Side-chain chemistry between an antibody Fv and a PrtN family protein

The site on this pyocin activator PrtN family protein from Pseudomonadaceae posed a problem of mixed chemistry: acidic and basic side chains lay close together on its helices, beside a largely hydrophobic loop with exposed backbone. A binder had to accommodate both charges while covering the nonpolar surface. All structures and binding effects described here were computed rather than measured.

Target sequence: MNTLFLLMAQYHGQTIVSLSRVCADYFTHLTPANLRTKVSSGEIDLLIVSMELNEKTARGVHLSDLADYIDRQLSPAI

Starting Fv, the first lead: VH: QVQLQQSGAELMNPGASVKISCKSTGYSITDTRMEWVKQRPGHGLEWMGEIYPRYGYTNHNEKFKGKAIFTADASSNTAYMELSSLTSEDSAVYYCARQDRRIRVLFAYWGQGTLVTVSA VL: DVLMTQTPLSLPVSLGDQASISCRSSQTLLDDGVTARLEWYLQKPGQSPKLLIYKLSNRFSGVPDRVSGSGSGTDFTLKISRVEAEDLGVYYCFQAYNYPFTFGGGTKLEIK

In silico complex, binder last:
């Protein structure tokens, strides 16, 4: 199962998806602001990048990083 | 210890192609992204792009689309970069580098570099 | 592309001096709850680059505490409080916030 391909299907072939949308879909217990804080502290191991040049509110997640995060949450701890 | 061992120096004719290898030991190449960096003699560093072998994902600096192809072979734990249609502008040292996920750094561990020289 | 401008291009010092290297981005790289990917690397002669500083100010493993990073917005600084021979080489800043990710042009730290 390739999680990245499933995510690309979910997000209609986009490779970078807005932080607010990722939060709504995969972090339903958090606000986007809470998610950003937890990512900054390292509590949530997720990479956030700028989606637009010179637009700091245009934050997004590359779907390969989201796929990696999801797969790591489902892996047994060793 | 994570180690990245690159293939040796290459002397190439213009118009040819070259394939540089980057063998990982101490870590599986499927567990992180592998980055490629170009350094021309006397010039700075340029991020060329990356491969994430687990997902078959590649991402290029637009400048290097059509110049570089990134591949990986999980069974040999080796990443590759192929450069095509070589010109003197491609004469450089090329590095592979690996992320450290805990600190989210792209270039935590570096290969030793591979010098490619394209004759005039 | 985000342009990363380093000054000076060459920084001659005596051993024991304090050194300060500037990196300026053409666009703001604010750490606004996002992991800021402003990093510093040292390349010693004949070697590959080595990570010194990540996330603006955090030292990588094995980096001495005389090396520090700071900055905000578009202005970033690497300081070495007391230069030793092992600090000589070329320093690069790097941003991993906007695609394509880009390096500064380098600053050569060398003995007078």
């Amino acid at each position: 199962m390739n999680t990245l391909f499933l995510l690309m299907a979910q997000y209609h072939g986009q490779t970078i998806v807005s932080l607010s949308r990722v939060c709504a879909d995969y972090f339903t217990h958090l606000t986007p602001a809470n998610l950003r804080t937890k990512v900054s502290s390292g509590e949530i191991d997720l990479l956030i990048v700028s989606m637009e040049l010179n637009e700091k509110t245009a934050r997004g997640v590359h779907l390969s990083d989201l796929a990696d995060y999801i797969d790591r949450q489902l892996s047994p701890a060793i | 210890q994570v180690q990245l061992q690159q293939s040796g120096a290459e002397l190439m004719n213009p118009g040819a192609s070259v394939k540089i290898s980057c063998k990982s030991t101490g870590y599986s190449i499927t567990d992180t992204r592998m980055e490629w960096v170009k350094q021309r003699p006397g010039h700075g560093l340029e991020w060329m792009g990356e491969i994430y072998p687990r997902y078959g994902y590649t991402n290029h600096n637009e400048k290097f689309k059509g110049k570089a192809i990134f591949t990986a072979d999980a069974s040999s734990n080796t990443a590759y970069m192929e450069l095509s249609s070589l010109t003197s502008e491609d004469s450089a040292v090329y590095y592979c580098a690996r992320q450290d996920r805990r600190i989210r750094v792209l270039f935590a561990y570096w290969g030793q570099g591979t010098l490619v020289t394209v004759s005039a | 592309d985000v342009l990363m401008t380093q000054t000076p291009l060459s920084l001659p010092v005596s051993l024991g001096d304090q050194a300060s290297i500037s990196c300026r981005s053409s666009q703001t790289l604010l750490d606004d709850g996002v992991t800021a990917r402003l990093e510093w690397y040292l390349q010693k002669p004949g070697q590959s680059p080595k990570l010194l500083i990540y996330k603006l100010s955090n030292r990588f493993s094995g980096v001495p505490d005389r090396v520090s990073g700071s900055g905000s917005g578009t202005d970033f600084t690497l300081k070495i409080s007391r230069v030793e021979a092992e600090d000589l080489g070329v320093y690069y800043c790097f941003q991993a916030y906007n695609y394509p990710f880009t390096f500064g042009g380098g600053t050569k730290l060398e003995i007078k």

Residues are numbered sequentially along each chain, not by an antibody convention. Binder residues are marked VH or VL, and unmarked residues belong to the target.

In the first round, with VH Arg101→Pro/VH Ala108→Gly, the binder likely ranked below the current lead. VH Arg101 had formed a salt bridge with Asp68 while lying against the like-charged Arg72, whereas VH Ala108 had no steady contact. The variant could not be placed reliably, but proline cannot keep that bridge, and both mutations may have disturbed the loop.

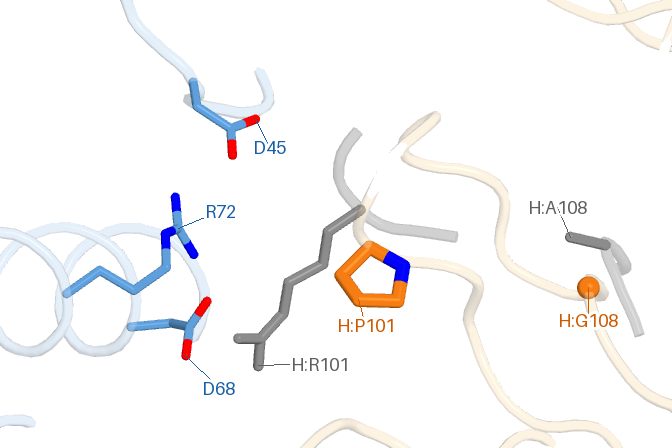
VH Arg101→Pro/VH Ala108→Gly near Asp45, Asp68 and Arg72, with old side chains gray, new ones orange and target residues blue. Here and below, any dashes link polar atoms that lie close in one sampled model; the text goes by what most predictions agree on, which may be fewer bonds.

The next round examined VH Tyr52→Gln/VH Tyr57→Ser, and predicted binding worsened. VH Tyr52 had hydrogen-bonded to Asp68, and VH Tyr57 had covered Leu4 and hydrogen-bonded to His62. No dependable arrangement emerged, perhaps because the smaller polar replacements lacked the rings' broad surfaces.

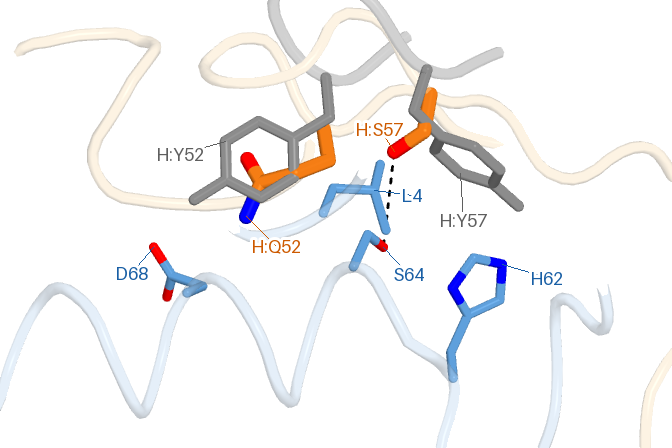
VH Tyr52→Gln/VH Tyr57→Ser with Leu4, His62, Ser64 and Asp68.

For VH Arg101→Tyr/VH Arg104→Ser, computed binding was down. VH Arg104 had paired with Asp45 and hydrogen-bonded to the backbone of Val39, Ile44 and Leu46. The variant's position was uncertain, but neither replacement could form a salt bridge, and serine was probably too short to reach that backbone.

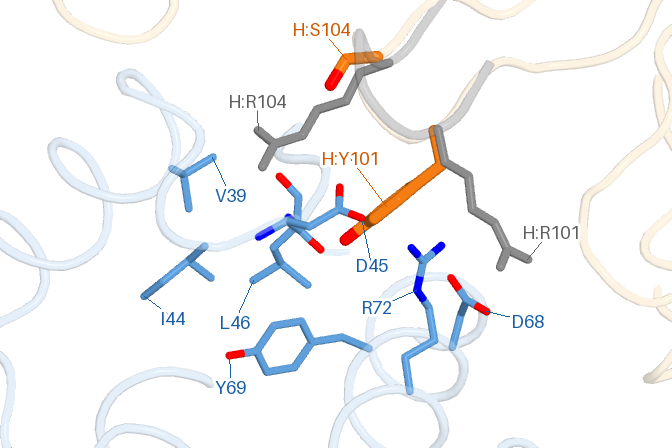
VH Arg101→Tyr/VH Arg104→Ser, overlaid on the earlier pose, near Asp45, Leu46, Asp68 and Arg72.

Relative to the current lead, VH Arg101→Lys/VL Tyr97→Ile made the modelled interaction weaker. VL Tyr97 had rested against Ser50, sharing a backbone hydrogen bond with it. Lysine preserved the charge, yet the complex was poorly defined, so the loss of either the guanidinium group or the aromatic ring could have been responsible.

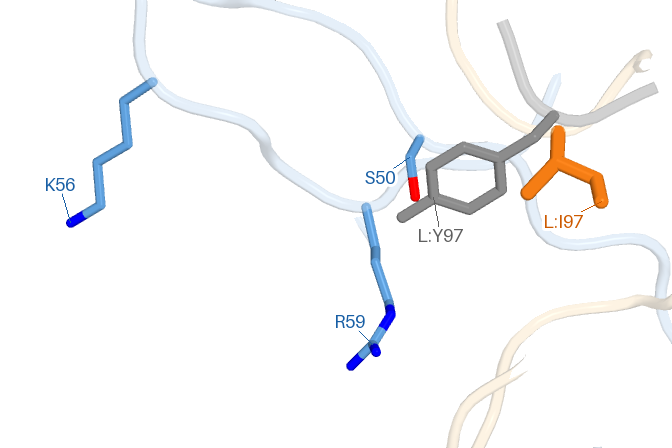
VL Tyr97→Ile with Ser50, Lys56 and Arg59.

The predicted effect of VH Tyr55→Val/VL Asp32→Gly on binding was negative. VH Tyr55 had lain across Leu4, Ala67 and Asp68 and hydrogen-bonded to Asp71, while VL Asp32 had paired with Arg59. Neither replacement offered a polar side chain, which may explain why no convincing complex was found.

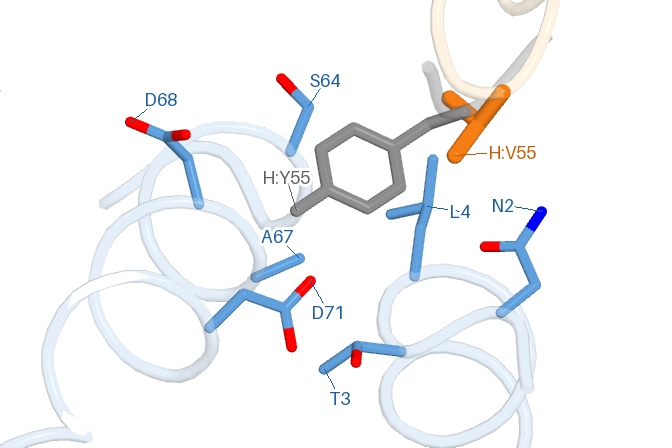
VH Tyr55→Val, overlaid on the earlier pose, near Leu4, Ala67, Asp68 and Asp71.

With VH Arg101→His/VL Asn98→Arg, the binder likely ranked above the current lead. VH His101 gave up the Asp68 salt bridge but hydrogen-bonded to Arg72, and a mostly neutral ring plausibly relieved the repulsion there. VH Arg104 took over the pairing with Asp68, VL Arg98 retained a hydrogen bond to Ser50, and VL Tyr97 gained contact with Ile48. Both mutations were carried forward, their separate contributions unresolved.

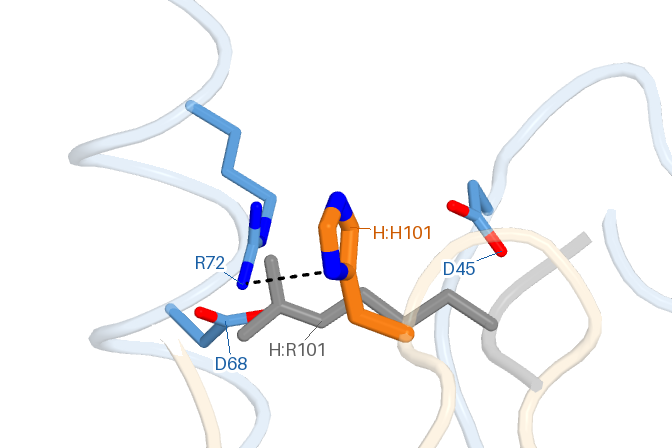
VH Arg101→His with Asp45, Asp68 and Arg72.

VH Tyr52→Arg/VL Arg98→Asp was examined next, and predicted binding worsened sharply. The residues replaced had hydrogen-bonded to Asp68 and Ser50, respectively, and the variant had no trustworthy pose. Arginine might have suited Asp68 but risked repulsion from Arg72, while aspartate put a negative charge near the loop bearing Glu52.

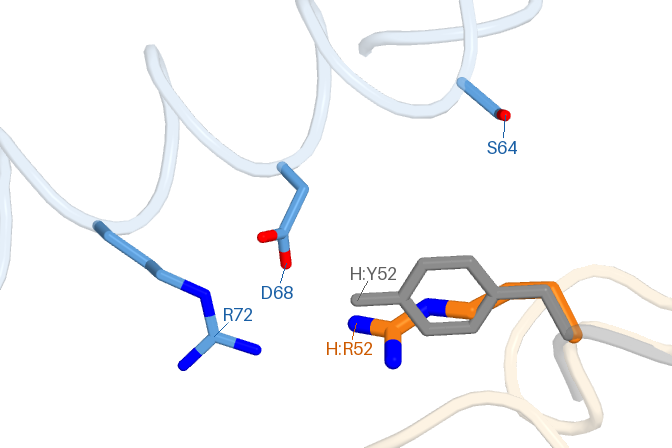
VH Tyr52→Arg, overlaid on the earlier pose, with Ser64, Asp68 and Arg72.

For VH His101→Tyr/VL Arg98→Ser, computed binding was far down. The lead's hydrogen bonds to Arg72 and Ser50 gave way to an ill-defined complex. Tyrosine may have been too bulky beside Arg72, or serine too short for the loop.

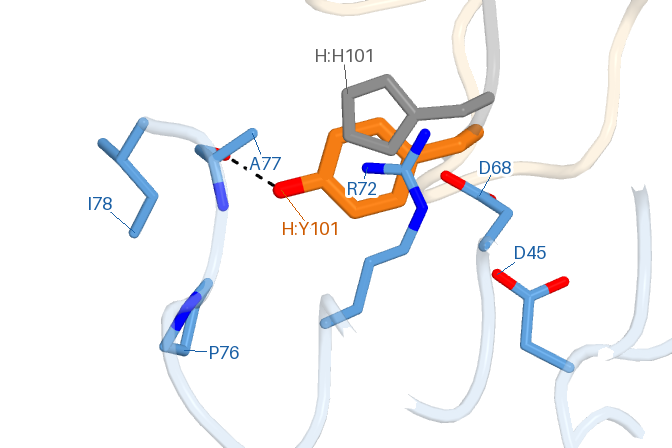
VH His101→Tyr near Asp45, Asp68, Arg72 and Ile78.

Relative to the current lead, VH Arg102→Lys/VL Val34→Thr left the modelled interaction about as strong. Both residues at VH 102 only grazed Asp45, and both at VL 34 only brushed Ser40, so these peripheral positions apparently tolerated conservative changes. VL Asp31 lost its salt bridge with Arg59, while VL Arg37 gained a hydrogen bond to the Leu46 backbone. The lead was unchanged.

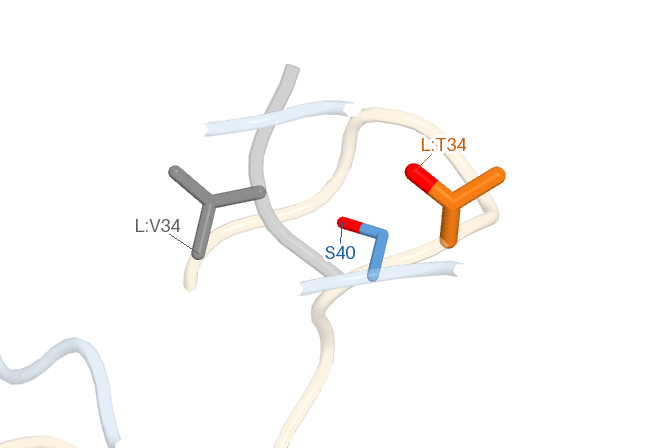
VL Val34→Thr beside Ser40, with the old binder overlaid on the new pose.

The predicted effect of VL Asp31→Glu/VL Tyr97→Val on binding was negative. VL Asp31 had paired with Arg59, which the longer glutamate hardly reached. VL Val97 kept the backbone hydrogen bond to Ser50 but lost the tyrosine's packing against Ile48, Val49 and Ser50. Retaining the charge and the backbone bond was apparently not enough.

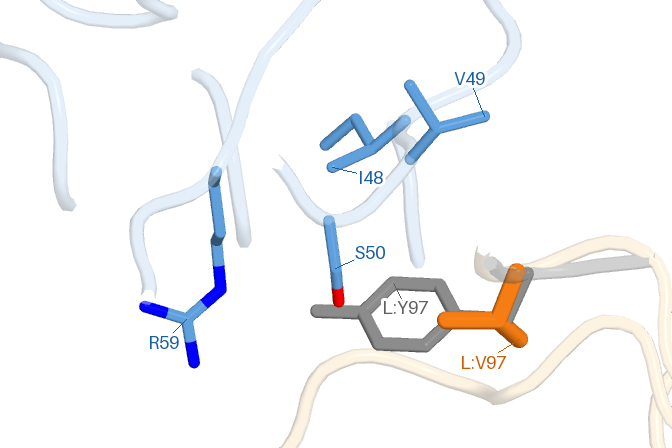
VL Tyr97→Val with Ile48, Val49, Ser50 and Arg59.

With VH Gln99→Arg/VL Leu30→Asp, the binder likely ranked above the current lead. Neither original residue had a steady contact, whereas VH Arg99 formed a salt bridge with Asp65 and VL Asp30 formed one with Arg36. These complementary pairs seemingly outweighed the lost bridges from VH Arg104 to Asp68 and from VL Asp31 to Arg59. Both mutations were retained.

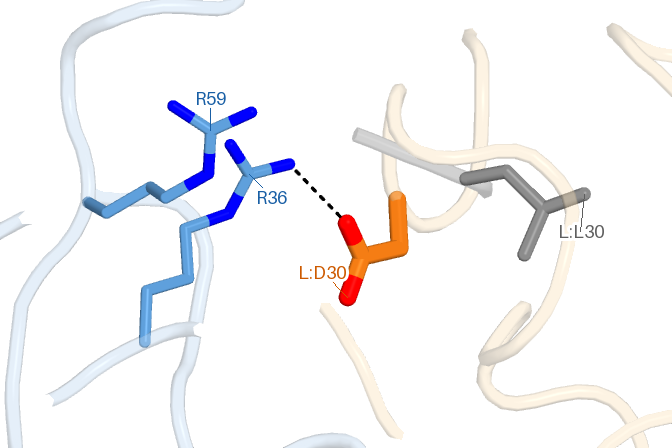
VL Leu30→Asp with Arg36 and Arg59.

The following round tested the reversions VH His101→Arg/VL Arg98→Asn, and predicted binding worsened greatly. VH Arg101 regained Asp68 but again crowded the like-charged Arg72. In the current lead, VL Arg98 had hydrogen-bonded to the backbone of Ser50 and Met51 and extended along Glu52 and Leu53. Asparagine still reached Ser50 and Leu53 but lost Met51 and Glu52.

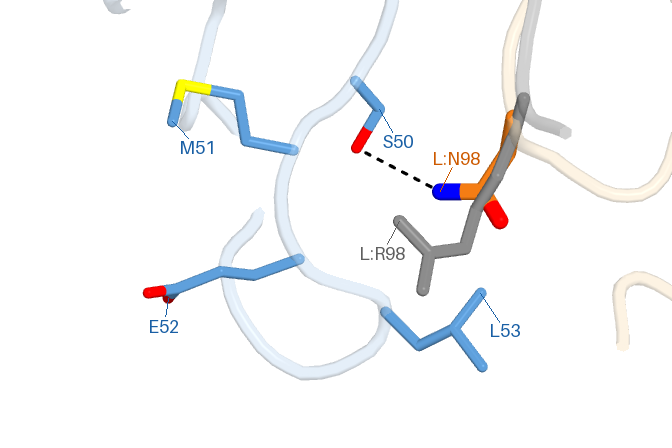
VL Arg98→Asn with Ser50, Met51, Glu52 and Leu53.

For VH Ile103→Val/VL Arg98→Asn, computed binding was far down. Neither residue at VH 103 touched the target steadily, while VL Asn98 held only Ser50. This pointed to the arginine's reach along the loop as important, although an indirect effect of the valine could not be excluded.

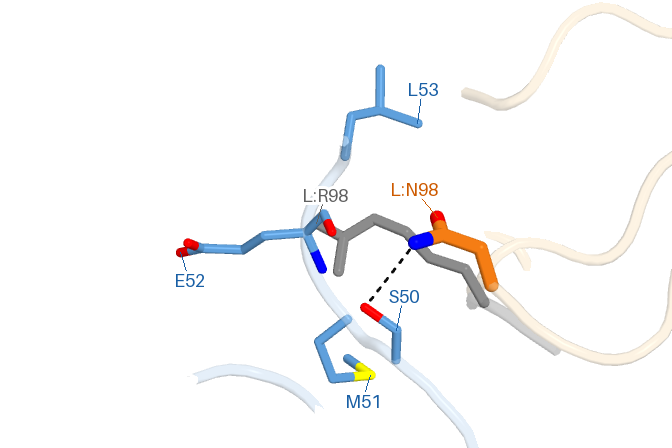
VL Arg98→Asn beside the loop from Ser50 to Leu53.

Relative to the current lead, VH Arg54→Lys/VH Tyr55→Thr made the modelled interaction much weaker. Lysine kept the positive charge that had sat near Arg72, while threonine removed a ring that had spanned Asn2, Leu4 and Ala67 and hydrogen-bonded to Asp71. The variant could not be positioned with confidence; as with valine earlier, a short branched side chain probably could not fill this space.

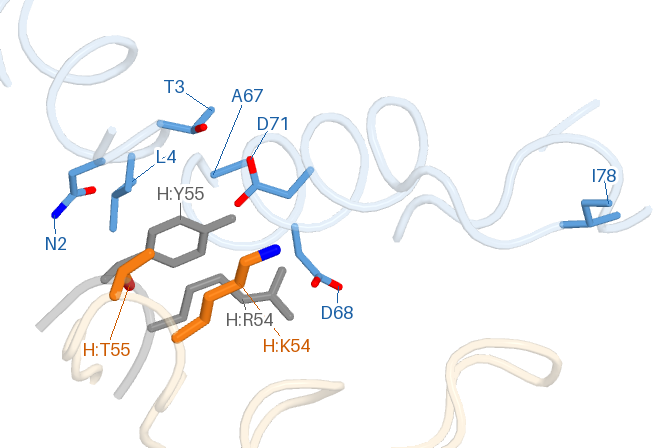
VH Arg54→Lys/VH Tyr55→Thr near Asn2, Leu4, Ala67 and Asp71.

The predicted effect of VL Tyr97→Gln/VL Tyr99→Asn on binding was strongly negative. VL Tyr97 had covered Ile48 through Ser50, and VL Tyr99 had lain against Ile16 and His62. No reliable pose remained, consistent with polar amides being poor partners for this largely hydrophobic patch.

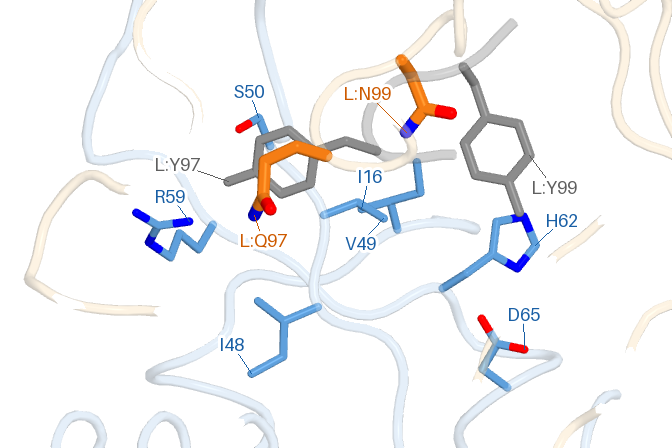
VL Tyr97→Gln/VL Tyr99→Asn near Ile16, Ile48, Val49, Ser50 and His62.

The best design overall carried VH Gln99→Arg/VH Arg101→His/VL Leu30→Asp/VL Asn98→Arg. It was predicted to bind far better than the starting Fv, with moderate confidence in its interface.

Final sequence: VH: QVQLQQSGAELMNPGASVKISCKSTGYSITDTRMEWVKQRPGHGLEWMGEIYPRYGYTNHNEKFKGKAIFTADASSNTAYMELSSLTSEDSAVYYCARRDHRIRVLFAYWGQGTLVTVSA VL: DVLMTQTPLSLPVSLGDQASISCRSSQTLDDDGVTARLEWYLQKPGQSPKLLIYKLSNRFSGVPDRVSGSGSGTDFTLKISRVEAEDLGVYYCFQAYRYPFTFGGGTKLEIK

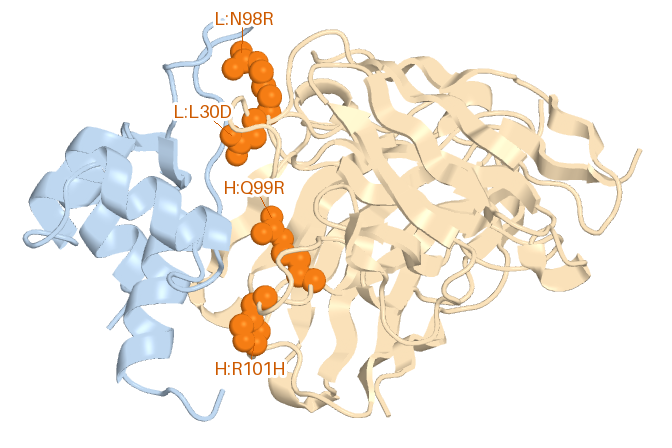
The final complex, with the target pale blue, the binder pale orange and side chains differing from the start as orange spheres.

Although mutations were always tested in pairs, the predictions together favored tyrosines at VH 52, 55 and 57 against the surface around Leu4, His62 and Asp68, and at VL 97 and 99 over Ile48 to Ser50 and Ile16. They favored arginines at VH 33 and 99 for Asp65 and at VH 104 for Asp45, aspartate at VL 30 for Arg36, and histidine at VH 101 beside Arg72. At VL 98 they preferred arginine, long enough to follow the loop from Ser50 to Leu53 and donate hydrogen bonds to its backbone. They argued against replacing the interface tyrosines with nonaromatic residues, shortening VL 98, or returning a positive charge to VH 101.